# Side-chain changes in a minibinder against an Acinetobacter Sel1 repeat protein

The binder covers a patch of helices and an adjoining loop on an Acinetobacter Sel1 repeat protein. This surface mixes aromatic and aliphatic side chains with charged, mostly basic ones. All structures and binding effects described here are computed, and none is measured.

Target sequence: MTNDELIQKGRELVKQAVPDYEQAYKLLDLAYKRGSPEATYAIATWYLHGGHFLEQDYVKGTEYLKKAAEMKWPDAMYDLAVSYERGVYVSKNKKKAFLLYLQSALRGSSEAVYEVSRCYYFGIGTRKNKILGTIWYDRAEELGSVRNDS

Starting binder, 70 residues: MKGYDKLTPEQKELVDEFMEIPEKNGSLEELQEQFEKIKKLLKDDAPELFKWIKIVFLSLEHNIKQLEEE

In silico complex, binder last:
Amino acid sequence: MTNDELIQKGRELVKQAVPDYEQAYKLLDLAYKRGSPEATYAIATWYLHGGHFLEQDYVKGTEYLKKAAEMKWPDAMYDLAVSYERGVYVSKNKKKAFLLYLQSALRGSSEAVYEVSRCYYFGIGTRKNKILGTIWYDRAEELGSVRNDS
Amino acid sequence: MKGYDKLTPEQKELVDEFMEIPEKNGSLEELQEQFEKIKKLLKDDAPELFKWIKIVFLSLEHNIKQLEEE
């Protein structure tokens, strides 16, 4: 089975009338061990949020989140950036947060494009640069990812 | 990124290496050299992707200069 097939089967096991979370986790873990960044990120979210059969474990969840970010998974980079910006589960580090938002945006996260615009415009984790902030904001508008404007 | 999937494997590798420079604490000189390679190879072949890469270059240049000025 491919990593995508392992993950899809894991989803089916969670959707059953009597979900088999333990087997779903085993399939995700196999895909993770075979190098799937999507599975690595999924495991991170299971530990960070808790639920199903896993107790919440911020230490393990953060470890998996960092691994998924090292594998260039955009959602993992984004979530890790938020954690560094706010100091949640990790010591606050706005410079790391900014770099992770940027990396996430480069790998296709439309949400991260908006965050990069905000970081440049207000000097969060980088020296303030309203010109770059505006350039990234215009890109975020093109992608439909501008938020907090309503 | 738009246009990335249409690149040759060699072009993808060059773009990937460029995107990795901040993570490996690359120098400003390295960033500028890689950008010139990308410009030569991609500007005419993938103009929309190159627009994006130019924005990335300006952003990374800003970041590296800031670190050097600490």

Each variant is built on and compared with the baseline, the best design up to that point. All changes are to the binder.

## 1. L60P

Predicted binding strength for L60P is far lower than for the starting design. L60, in helix 3, only grazes target L102, yet the variant has no reliable bound pose. Proline lacks a backbone NH and probably distorts this helix, which supplies most of the interface.

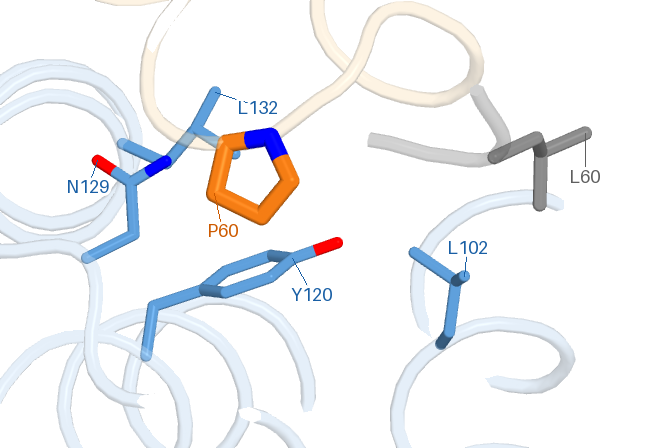
L60P laid onto the earlier pose near target L102 and Y120, with the old side chain gray, the new one orange and target residues blue. In every panel, a dashed line is a polar contact in that particular model; only those that persist from model to model count as bonds in the text.

## 2. E23H/H62R/E69Q

For E23H/H62R/E69Q, modelled binding is lower. In the baseline, binder E23 and E69 form salt bridges with target K72 and R127, while H62 nestles against target Y120, R127, N129 and L132. The variant cannot be placed with confidence. Removing acids and adding arginine may suit this basic surface poorly, but the changes are not separated.

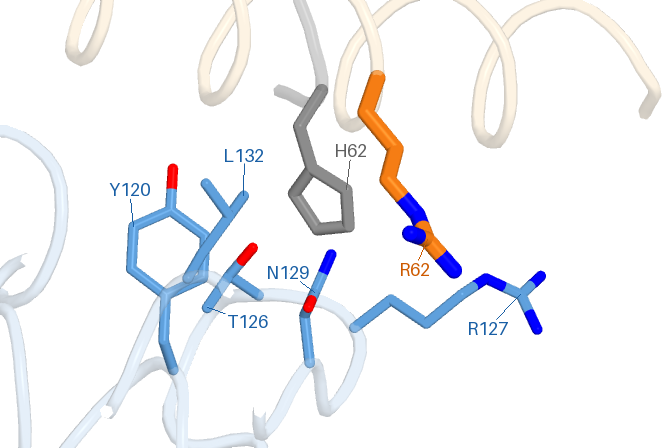
H62R beside target Y120, T126, R127, N129 and L132.

## 3. V56I

V56I is predicted to leave the binder much better able to bind, and it becomes the baseline. Both side chains at this helix 3 position rest on target L106. Isoleucine keeps valine's branched shape and adds a carbon, which plausibly fills the hydrophobic contact more snugly.

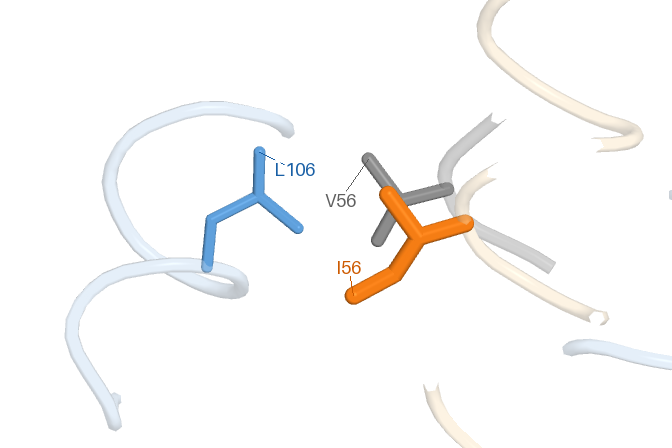
V56I beside target L106.

## 4. L28I/E33D/K37Q

Computed binding strength for L28I/E33D/K37Q falls far below the baseline. These helix 2 positions make no persistent target contact before or after. However, a baseline salt bridge between binder E23 and target R107 disappears, suggesting an indirect effect on how the helices sit.

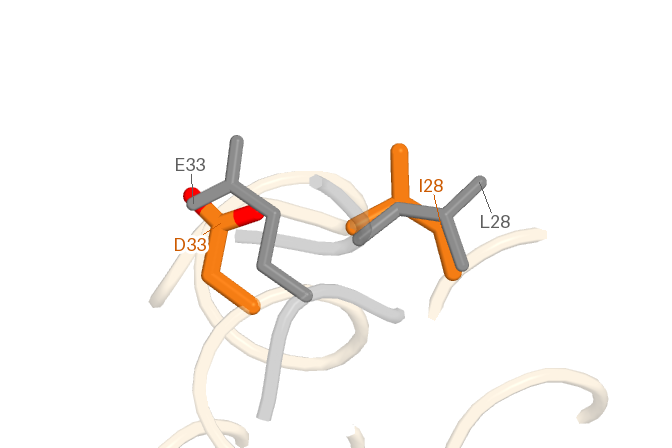
L28I and E33D, with no target residue close enough to draw.

## 5. E33D

For E33D alone, predicted binding is about steady, and the change is not kept. Neither acid engages the target. This tolerance points to L28I, K37Q or the combination as the source of the previous loss.

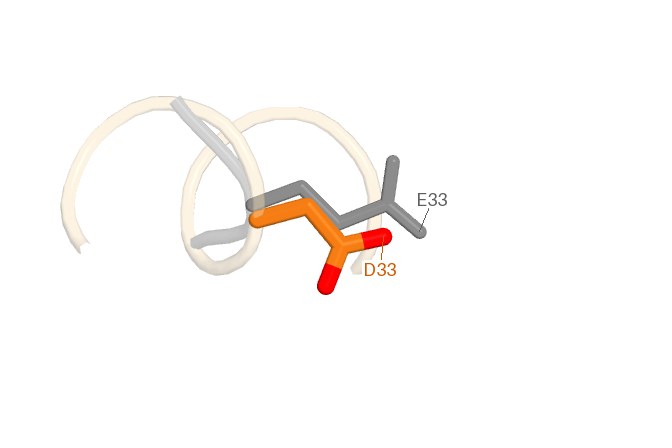
E33D, with no target residue in range.

## 6. L31A/E33D/K39D

L31A/E33D/K39D is expected to improve binding, and all three changes enter the baseline. They lie in helix 2, without lasting target contact. Elsewhere, binder P22 now meets target L106, and binder S59 loses a backbone hydrogen bond to target Y120. Since E33D alone makes little difference, L31A or K39D probably contributes, perhaps through helix packing or a more negative net charge.

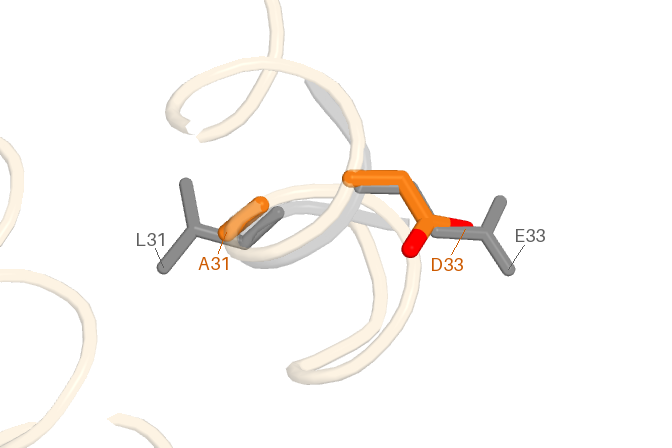
L31A and E33D, with no target residue near enough to show.

## 7. N63M

Modelled binding strength for N63M is far below the baseline. N63, in helix 3, lies against target F98 and hydrogen-bonds to target Y120. Methionine touches target K95, F98 and L99 but gives up that bond, and the pose shifts.

Binder M1 gains contacts with target A105 and L106, while binder P22, E23 and K51 lose theirs with target L106, R107 and E142, respectively. Extra hydrophobic contact apparently cannot replace a compact polar anchor.

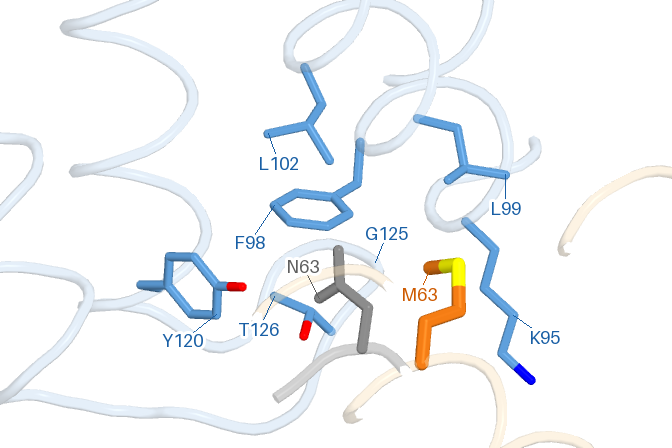
N63M among target K95, F98, L99, L102 and Y120.

## 8. S59Q

For S59Q, predicted binding is much lower. S59, in helix 3, sits against target Y120 and hydrogen-bonds to target W136. Glutamine yields no dependable pose. It can also form hydrogen bonds, but is probably too long for the space beside these rings.

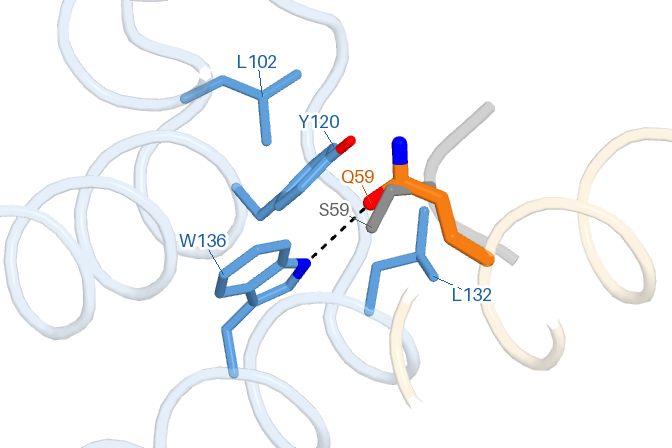
S59Q near target L102, Y120, L132 and W136.

## 9. L58F/L67F/E69R

L58F/L67F/E69R is predicted to leave the binder far less able to bind. In helix 3, L58 brushes target L132 and I135, whereas F58 brushes only L132. F67 gains contact with target K95, as does binder E23 with target K72. R69 loses the salt bridge to target R127, a plausible cost, although the phenylalanines may also contribute.

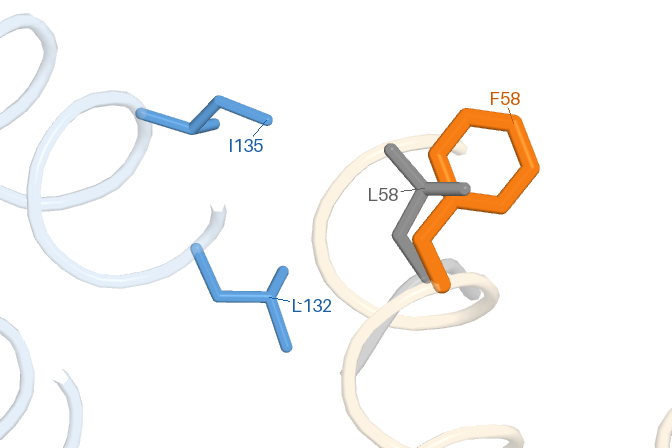
L58F near target L132 and I135.

## 10. M19R

Computed binding strength for M19R is far lower than for the baseline. M19, in helix 1, leans on target L106. Arginine keeps that contact and hydrogen-bonds to the L106 backbone, but brings positive charge close to target R107.

Binder E20 and E23 gain salt bridges to target R107 and K72, while binder P22 and K51 lose their contacts with target L106 and E142. Repulsion and the rearranged contacts likely outweigh the new bonds.

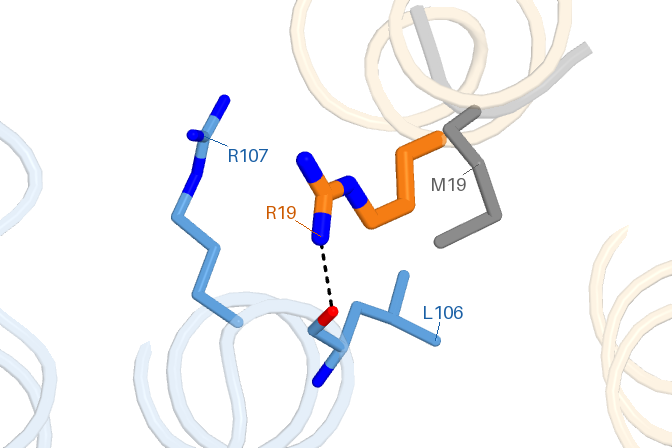
M19R beside target L106 and R107.

## 11. D16E

For D16E, modelled binding drops sharply. Although D16 pairs with target R107 in the starting design, neither acid at this helix 1 position holds a target contact now. Binder E23 switches from target R107 to K72, binder P22 leaves target L106, and binder K51 approaches the like-charged target R139. The longer side chain may disturb the seating of helix 1.

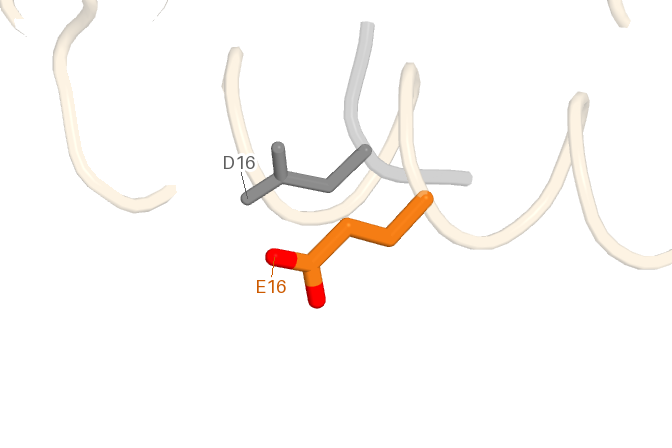
D16E, with no target residue close enough to draw.

## 12. L49N

L49N is expected to weaken binding greatly. L49, in helix 3, has no regular target contact, yet asparagine leaves the binder without a credible pose. A polar amide replacing leucine may weaken the binder's own hydrophobic packing.

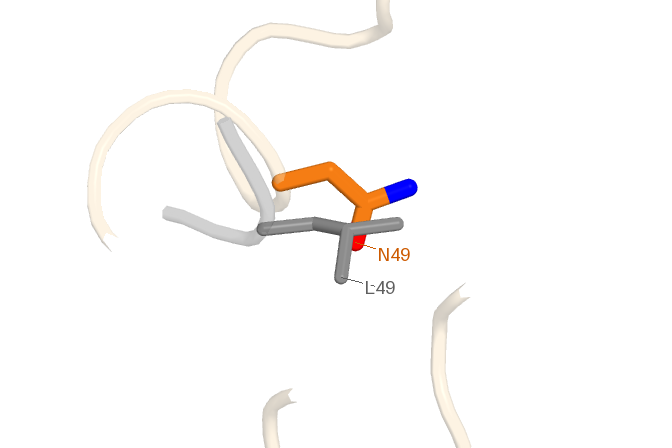
L49N, with no target residue in range.

## 13. E48K

Predicted binding strength for E48K is roughly level with the baseline, which is retained. Neither residue at this helix 3 position engages the target, which probably explains why the charge reversal is tolerated.

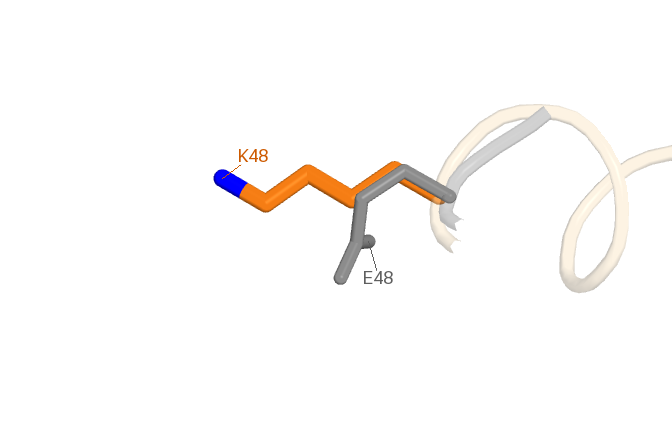
E48K, with no target residue near enough to show.

## 14. E23L/I55E/N63V

For E23L/I55E/N63V, computed binding is much lower. No trustworthy pose emerges. The changes remove the acid that pairs with target R107, put a charge where I55 meets target I135 and W136, and delete the amide that bonds to target Y120. Each could be costly, and their shares are unresolved.

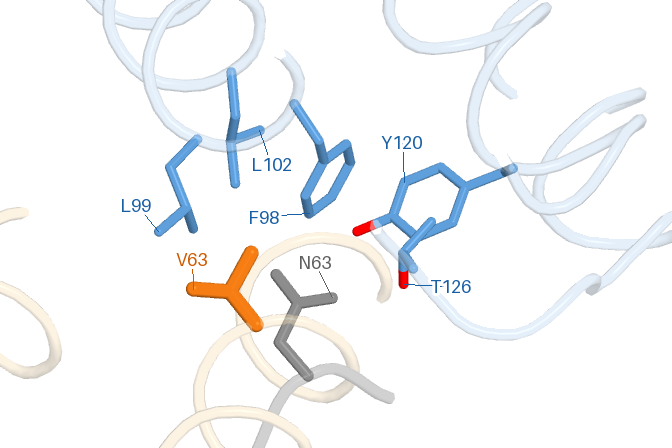
N63V laid onto the earlier pose near target F98, L102 and Y120.

## 15. E23K

E23K is predicted to leave the binder less able to bind. Lysine at this helix 1 position lies along target L106 and R107 but cannot reproduce glutamate's salt bridge to R107. Losing the acid is the likely cost, consistent with the combined variants containing H23 or L23.

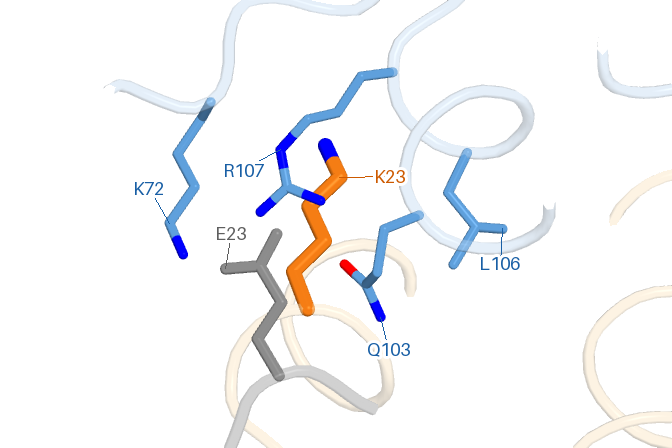
E23K near target K72, Q103, L106 and R107.

## 16. V15I

Modelled binding strength for V15I is far below the baseline. Neither side chain maintains a target contact, but binder P22, also in helix 1, comes away from target L106. The added carbon may crowd the binder's interior, though the contacts do not explain so large a loss.

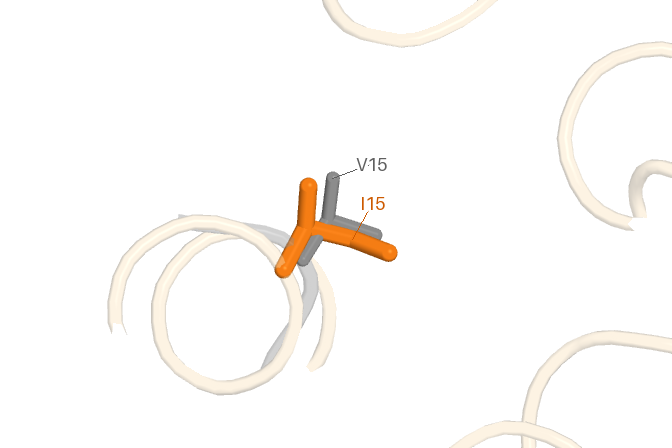
V15I, with no target residue close enough to draw.

## 17. E69W

For E69W, predicted binding is much lower. Near the end of helix 3, tryptophan lies against target R127 in place of a salt bridge, and binder P22 loses contact with target L106. As Q69 and R69 also occur in variants that fare worse, R127 appears to favor an acidic partner.

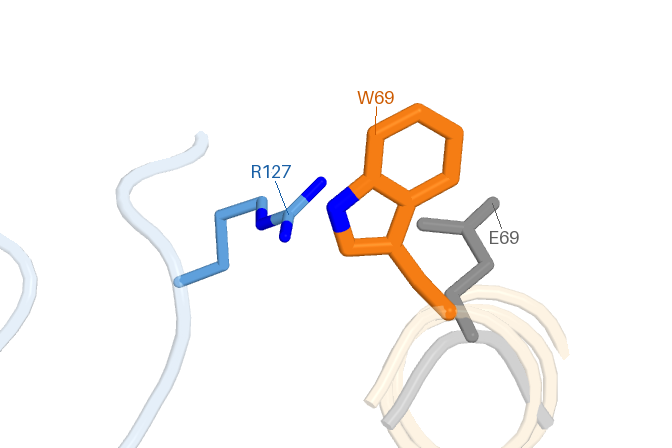
E69W beside target R127.

## What the target wants from a binder

The best design carries L31A/E33D/K39D/V56I. Its modelled interface is confident, and its predicted binding is far stronger than that of the starting design.

Final sequence: MKGYDKLTPEQKELVDEFMEIPEKNGSLEEAQDQFEKIDKLLKDDAPELFKWIKIIFLSLEHNIKQLEEE

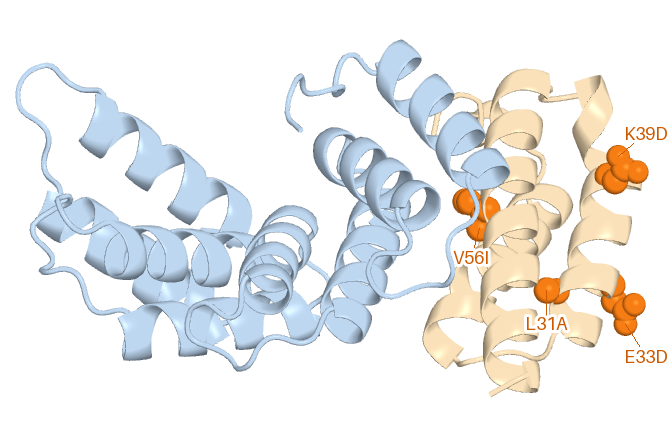
The final complex, with the target pale blue, the binder pale orange and side chains that differ from the start as orange spheres.

The predictions favor hydrophobic cover for target L106, supplied by binder M19, P22, W52 and I56, with isoleucine preferred over valine at 56. Binder W52 and I55 extend this cover over target W136 and I135.

Beside the target's aromatic rings, they favor compact polar residues: binder S59 bonds to W136, and binder N63 to Y120. Binder H62 and Q66 hydrogen-bond to the target loop around T126 and R127, although neither is tested alone.

At the rim, the models favor complementary charges. Binder E23, E69 and E70 pair with target R107, R127 and K95, and binder K51 pairs with target E142.

The predictions argue against proline within helix 3, longer side chains at binder 59 or 63, positive charge near target R107, and loss of the acid at binder 69. Positions without target contact also need care, since V15I, D16E and L49N each carry a large predicted cost.